Side-chain replacements in a nanobody against MoaE

The target is molybdenum cofactor biosynthesis protein MoaE from Candidatus Methanollivieraceae.

Target sequence: MTKITEEDFSIDEIVKKAKRRDIGAFVIYSGVVRDDRTKELDIGPADETAVEKLNEIREEAVKKFDIKSLDVVHRVGNLSVGENILLVVCGAAHRRDAFDACKFVIDEIKKKTPIHMEEIQEDAK

Starting nanobody, numbered sequentially: EVQLLESGGGLVQPGGSLRLSCAASGRTSRLFLMGWFRQAPGKGREFVATIGVLGGTPYYGDSVKGRFTISRDNSKNTAYLQMNSLRAEDTAVYYCAASHSYSDDKPSEESYSYWGQGTQVTVSS

This is the structural model for those sequences.
């Protein structure tokens, strides 16, 4: 599943929906806004091809790795420290495939930047 | 804080065509999904079509596949519904809907936060 949303999301609910009898391992990446002199992040607007770019990354991962499920949820809007930005949930029969696929997806998202972000710094009023 | 304004409804003969428009105003930079529903007299609201503002494949209800085409113009914050080969059973009030969330799952009415007031389409001899 690919989701792009202004709303916060539940990691637990997404993982519960992804469970299948043929999945023995999940690898979950949770990206959040960290405190690095950043007051908030302005994430988006995503460009008109954001869904296509994310879907190409997911399709390539499914092609390259033996995974059973792959969910990507990307948040947009003005996000404060500690808020969720990106969730990647990789389900596979075995943990190595889930780890390898999850790393690949995260690396491709950072490289291709389907959704841009801009830091709003402290004292920058 | 998003307003949706439908237009293009009217009276048309069977086999005819109409093009509906839905113009969004207000906080449109984070609208990621737009769609159409319809409600005939005495019936529940039926899903017609949806399109991702950030890309993705359009989705159609079974009763309109092959006859209706949804499209978008992001420079105008507008979605269009091209309705061809109209039938009497297409007579309904057509509602535009929009969301701050995109998902590639099949949308339900609960997927949309904003609704237009509707435009009447009547297909009659």
């Amino acid at each position: 599943m690919t989701k792009i949303t202004e709303e916060d999301f539940s990691i637990d609910e997404i993982v519960k929906k992804a469970k299948r009898r043929d999945i023995g391992a999940f690898v979950i990446y949770s990206g959040v806004v960290r405190d690095d002199r950043t007051k908030e992040l302005d994430i988006g607007p995503a460009d008109e091809t954001a869904v296509e770019k994310l879907n190409e990354i997911r399709e390539e991962a499914v092609k390259k790795f033996d995974i059973k499920s792959l969910d990507v949820v990307h948040r947009v809007g003005n996000l404060s420290v500690g808020e969720n930005i990106l969730l990647v949930v990789c389900g596979a029969a075995h943990r190595r495939d889930a780890f390898d696929a999850c790393k690949f997806v995260i690396d491709e998202i950072k490289k291709k930047t389907p959704i841009h972000m801009e830091e709003i710094q402290e004292d920058a009023k | 804080e998003v307003q949706l304004l439908e237009s293009g409804g009217g009276l048309v003969q069977p086999g005819g065509s109409l093009r509906l428009s839905c113009a969004a105003s207000g906080r449109t930079s984070r609208l990621f999904l737009m769609g159409w529903f319809r409600q005939a007299p005495g019936k529940g609201r039926e899903f017609v079509a949806t399109i991702g503002v950030l890309g993705g494949t359009p989705y159609y209800g079974d009763s309109v596949k092959g006859r209706f085409t949804i499209s978008r113009d992001n420079s105008k914050n507008t979605a269009y519904l091209q309705m061809n080969s109209l039938r009497a059973e297409d007579t309904a009030v057509y509602y535009c809907a929009a969301s701050h969330s995109y998902s590639d799952d099949k949308p339900s009415e609960e997927s949309y936060s904003y609704w237009g007031q509707g435009t009447q389409v009547t297909v009659s001899s």

Nothing here is measured; every structure and every effect on binding is a prediction.

Would D104->N, in the binder's CDR3, hurt its hold on the target?

Prediction: No, it should help. The amide trades a salt bridge with target R58 for a hydrogen bond to target N55, keeping the backbone pairing with target T2. A neutral group may suit this spot better. This mutant becomes the incumbent, the design to beat.

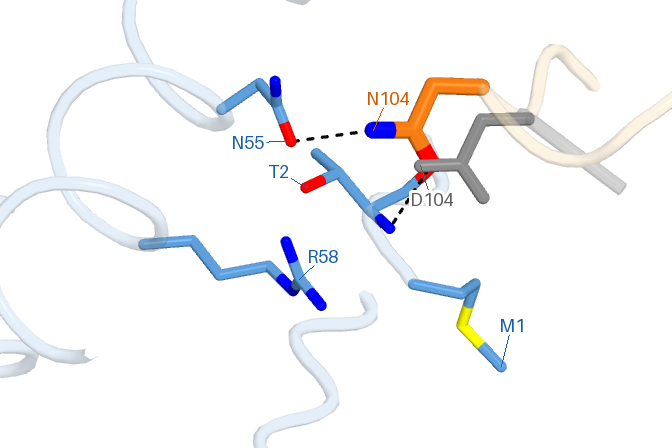
D104->N near target M1, T2, N55 and R58, with the old side chain gray, the new orange and target residues blue. Only one of the repeated predictions is pictured each time, with dashes for its possible hydrogen bonds; some don't hold up in repeat predictions, and the text doesn't count them.

Does F32->L + L54->I, in CDR1 and CDR2, leave binding intact?

Prediction: Yes, essentially untouched. The smaller L32 keeps target I4 but loses V76, while binder I54 settles against target I4, P45 and V51. Loss and gain may cancel, and the incumbent stays.

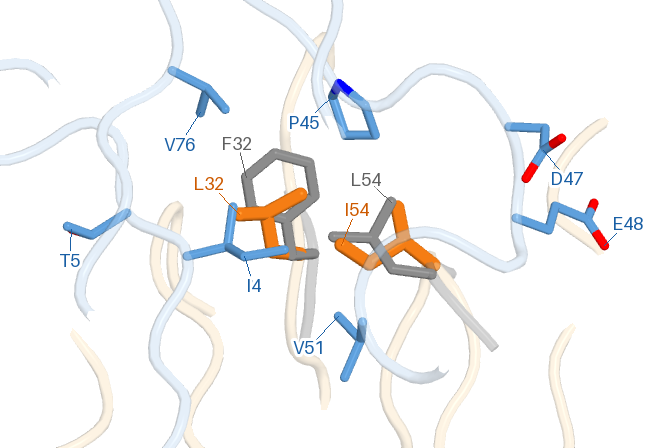
F32->L + L54->I with target I4, P45, V51 and V76.

Does F32->L + D105->E, in CDR1 and CDR3, reduce affinity?

Prediction: No, it stays about the same. Binder L32 again loses target V76, and the longer E105 reaches target K17 for a salt bridge. Neither replacement is kept.

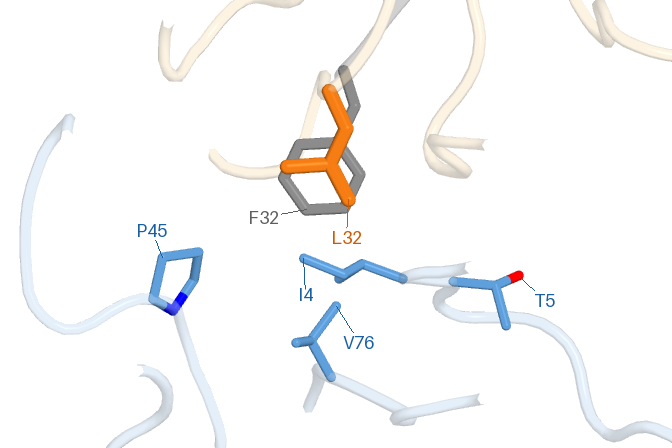
F32->L with target I4, T5, P45 and V76.

How would S101->T, in CDR3, change the interaction?

Prediction: It would weaken it. Threonine keeps the hydrogen bond to target T5 and also touches K3, but binder S103 loses its bond to the target T2 backbone. The extra methyl may disturb the loop's fit along this strand.

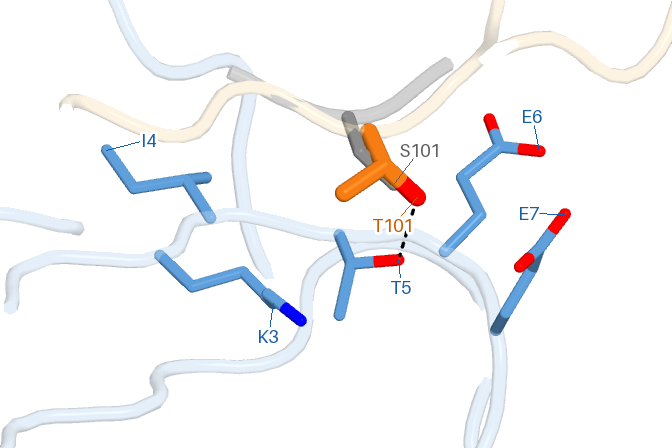
S101->T with target K3 through E7.

Would H100->R + N104->D, both in CDR3, hurt binding?

Prediction: Yes, badly. Arginine adds a salt bridge to target E6, while aspartate exchanges target N55 for R58 again. Undoing the earlier gain probably contributes, though the contacts hardly explain so large a drop.

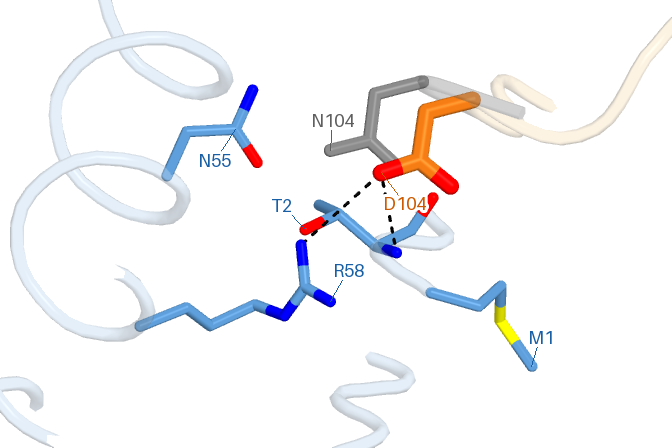
N104->D with target M1, T2, N55 and R58.

Does S101->N leave binding intact?

Prediction: No, it impairs it severely. Asparagine bonds to the backbone of target E6 in place of T5. The binder shifts, and its R27 and R30 both lose their salt bridges to E6, suggesting that serine helps hold the alignment.

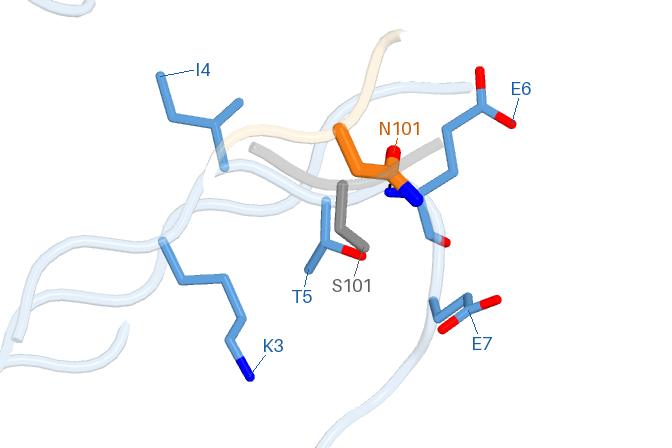
S101->N with target K3 through E7.

Does L54->I + G56->K, both in CDR2, reduce affinity?

Prediction: No, it raises it. Where leucine only grazes the target, isoleucine rests against its D47 and E48, and the binder backbone at 54 and 55 hydrogen-bonds to E48. Lysine merely brushes E48, though its charge may suit this acidic patch. Credit cannot be divided, and both join the incumbent.

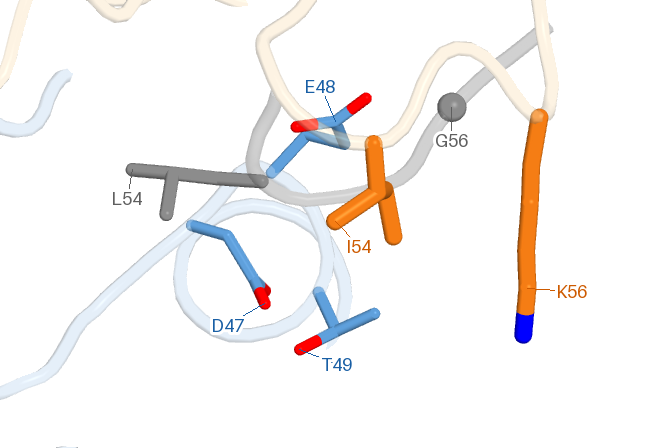
L54->I + G56->K with target D47, E48 and T49, the old binder overlaid on the new pose.

How would H100->R alone change the interaction?

Prediction: It would strengthen it. Arginine keeps histidine's backbone pairing with target E6 and adds a salt bridge and packing there. It is carried forward, and its success points toward N104->D in the earlier pair's failure, although CDR2 has changed since.

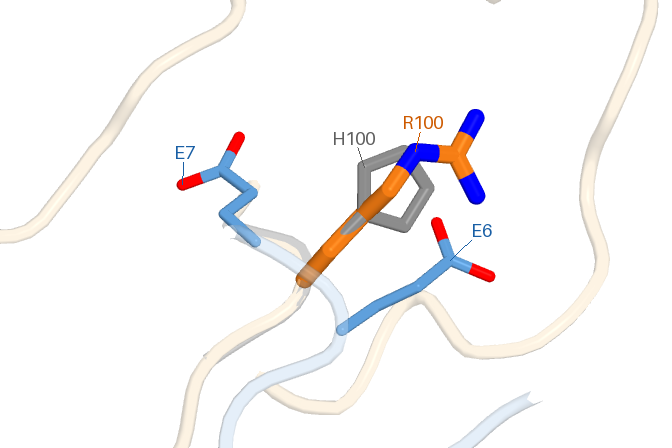
H100->R with target E6 and E7.

Would Y102->F + S113->D, both in CDR3, loosen the binder's grip?

Prediction: Yes, greatly. Phenylalanine keeps the backbone bond to target I4 but no longer packs against it. Aspartate turns a hydrogen bond with target E7 into a close approach of two negative charges. Either could be responsible.

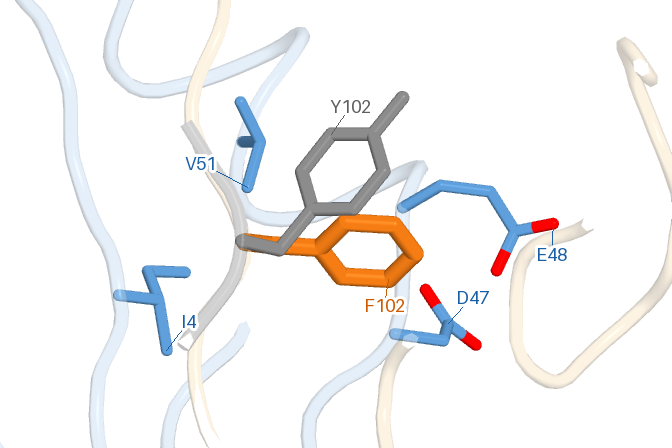
Y102->F with target I4, D47, E48 and V51.

Does I54->V + S101->E leave binding intact?

Prediction: No, it impairs it. Valine preserves isoleucine's contacts. Glutamate keeps the bond to target T5 and gains a salt bridge with K3, but binder S113 loses its bond to target E7. A new charge pair does not guarantee a net gain.

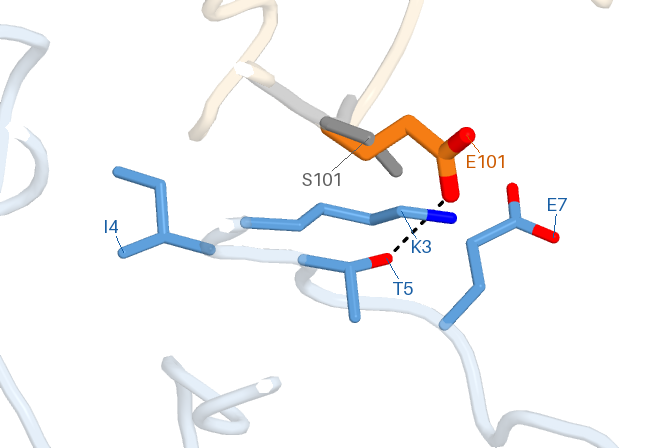
S101->E with target K3, I4, T5 and E7.

Does G55->Q + D105->S, in CDR2 and CDR3, reduce affinity?

Prediction: Yes, sharply. Glutamine adds packing against target E48, while serine nearly loses touch with target M1. The cost could lie in that contact, the lost charge or the loss of glycine's backbone freedom.

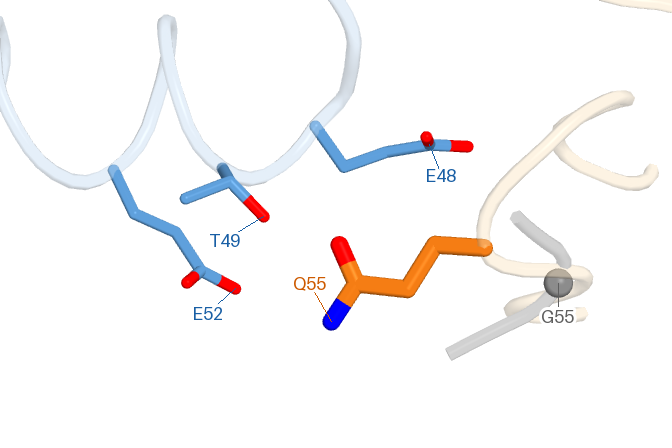
G55->Q with target E48, T49 and E52.

How would V53->I + D105->E, in CDR2 and CDR3, change the interaction?

Prediction: It would strengthen it. Each side chain grows by one carbon. Binder I53 still lies against target D47 with its backbone bonded to E48, and binder E105 still meets target M1, so the contacts do not explain the gain. Both enter the incumbent.

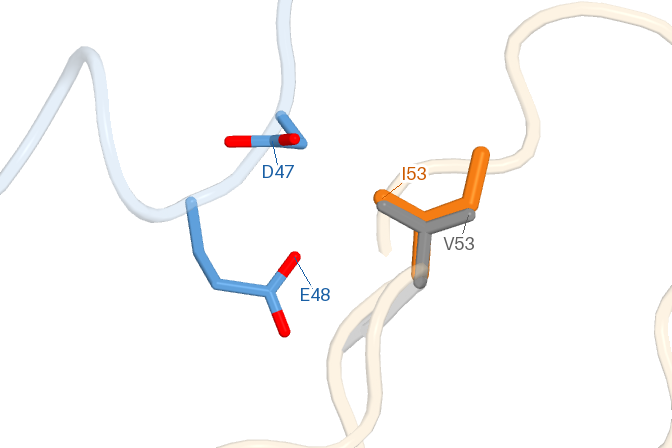
V53->I with target D47 and E48.

Would S101->Y hurt binding?

Prediction: Yes, heavily. The ring leans on target K3 and T5, but serine's hydrogen bond to T5 disappears. Tyrosine's hydroxyl presumably sits too far out to stand in.

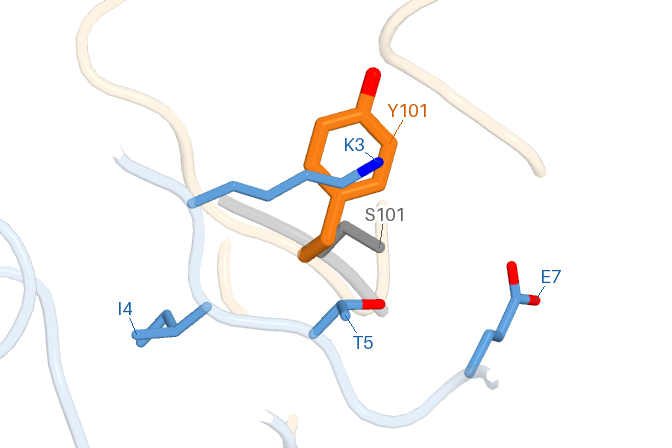
S101->Y with target K3, I4, T5 and E7.

Does S101->F leave binding intact?

Prediction: No, it is much weaker. Phenylalanine also touches target K3 and T5 but has no hydroxyl to offer, and binder F32 comes away from target I4. Bulk seems a poor substitute for the small polar contact.

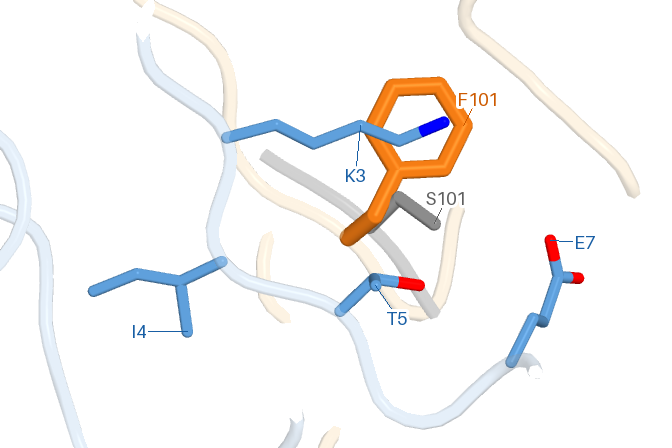
S101->F with target K3, I4, T5 and E7.

Does Y102->N reduce affinity?

Prediction: Yes, it lowers it. The backbone bond to target I4 survives, but where tyrosine covers target I4, E48 and V51, asparagine reaches only V51. The ring's broad surface appears to matter.

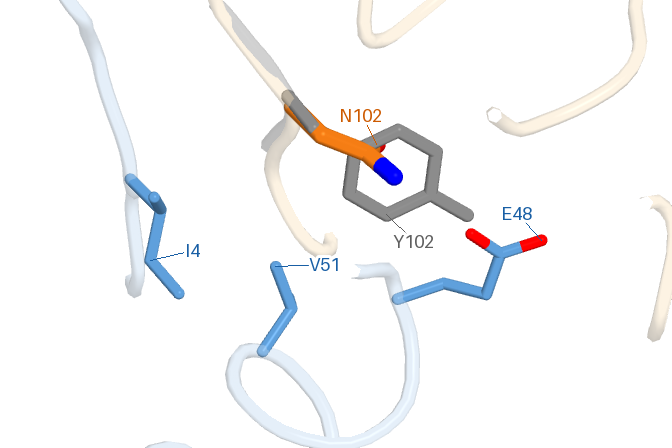
Y102->N with target I4, E48 and V51.

How would G52->E, in CDR2, change the interaction?

Prediction: It would weaken it greatly. Glycine just skims target E48, and glutamate finds no lasting partner. Binder I53 loses target D47 and E48, and binder R27 loses its salt bridge to target E6. Added bulk or charge repulsion may push the loop off the acidic patch.

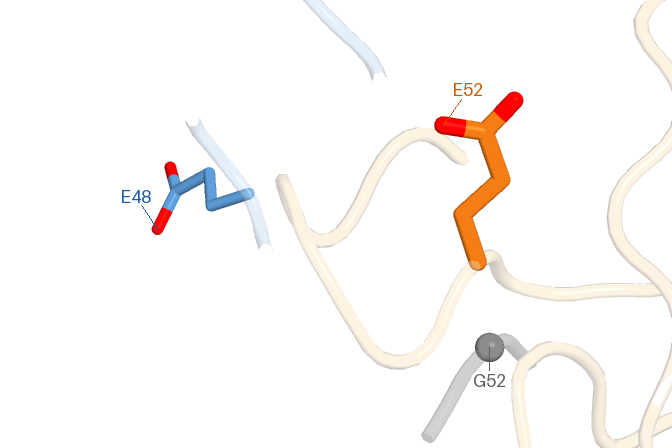
G52->E with target E48.

Would I53->T hurt the binder's hold?

Prediction: No, there is likely no real effect. Threonine, also beta-branched, still lies against target D47, and the bond to target E48 needs only its backbone. The incumbent keeps isoleucine.

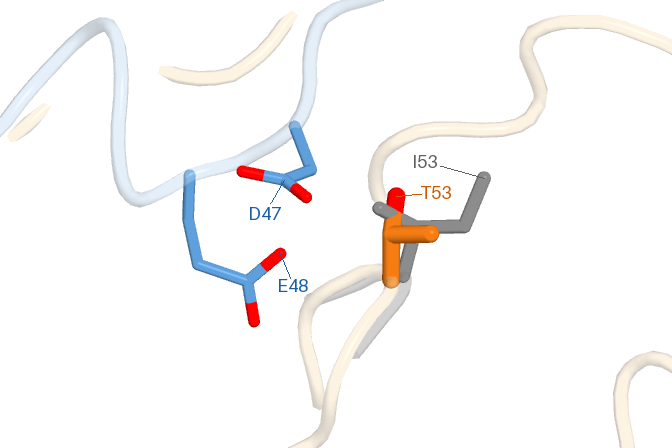
I53->T with target D47 and E48.

Does I54->A + E105->H leave binding intact?

Prediction: No, it impairs it. Alanine still meets target D47 and E48, and histidine still meets target M1, so the contacts offer no clear cause. Less buried surface or the lost negative charge may matter.

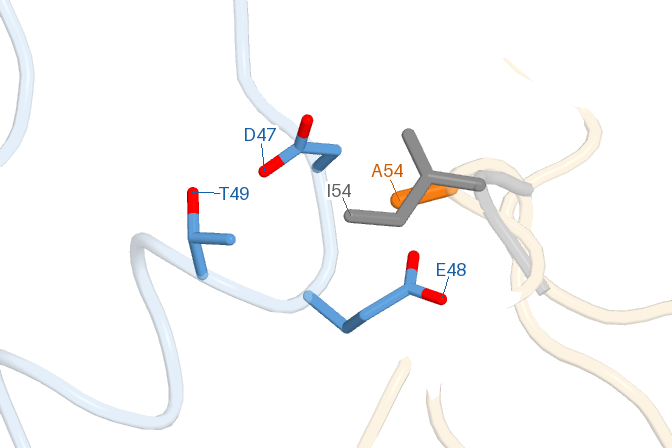
I54->A with target D47, E48 and T49.

The best design carries V53->I + L54->I + G56->K + H100->R + D104->N + D105->E. It is predicted to bind far better than the starting nanobody, through a confidently modelled interface.

Final sequence: EVQLLESGGGLVQPGGSLRLSCAASGRTSRLFLMGWFRQAPGKGREFVATIGIIGKTPYYGDSVKGRFTISRDNSKNTAYLQMNSLRAEDTAVYYCAASRSYSNEKPSEESYSYWGQGTQVTVSS

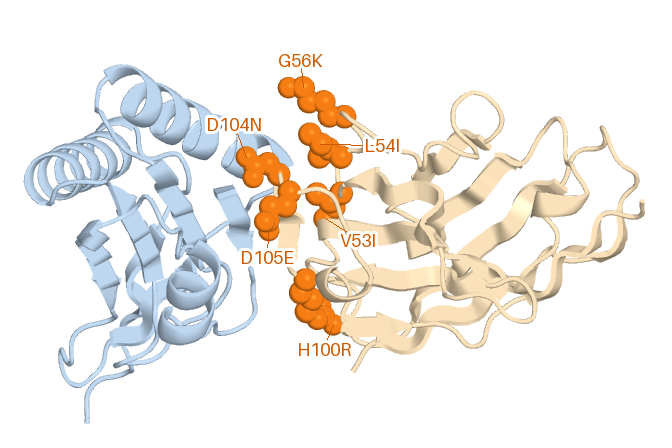
The final complex, with the target pale blue, the binder pale orange and changed side chains as orange spheres.

What, then, does this target want? The predictions favor a CDR3 whose backbone at 100, 102 and 104 pairs with target E6, I4 and T2. On the binder, they favor arginine at 100, joining R27 and R30 around target E6, a small serine at 101 bonded to target T5, a broad tyrosine at 102, and neutral asparagine at 104 facing target N55. Glutamate at 105 lies against target M1, though its benefit is never isolated.

In CDR2, they favor branched side chains at 53 and 54 against target D47, with backbone bonds to target E48. Binder K56 forms a salt bridge with target E52 in the final model.

They disfavor anything tried that is larger than serine at binder position 101, especially when the bond to target T5 is lost, as well as removing the ring at 102 or putting glutamate at 52. Aspartate at 113, beside target E7, also looks worth avoiding, though that evidence comes from a paired replacement.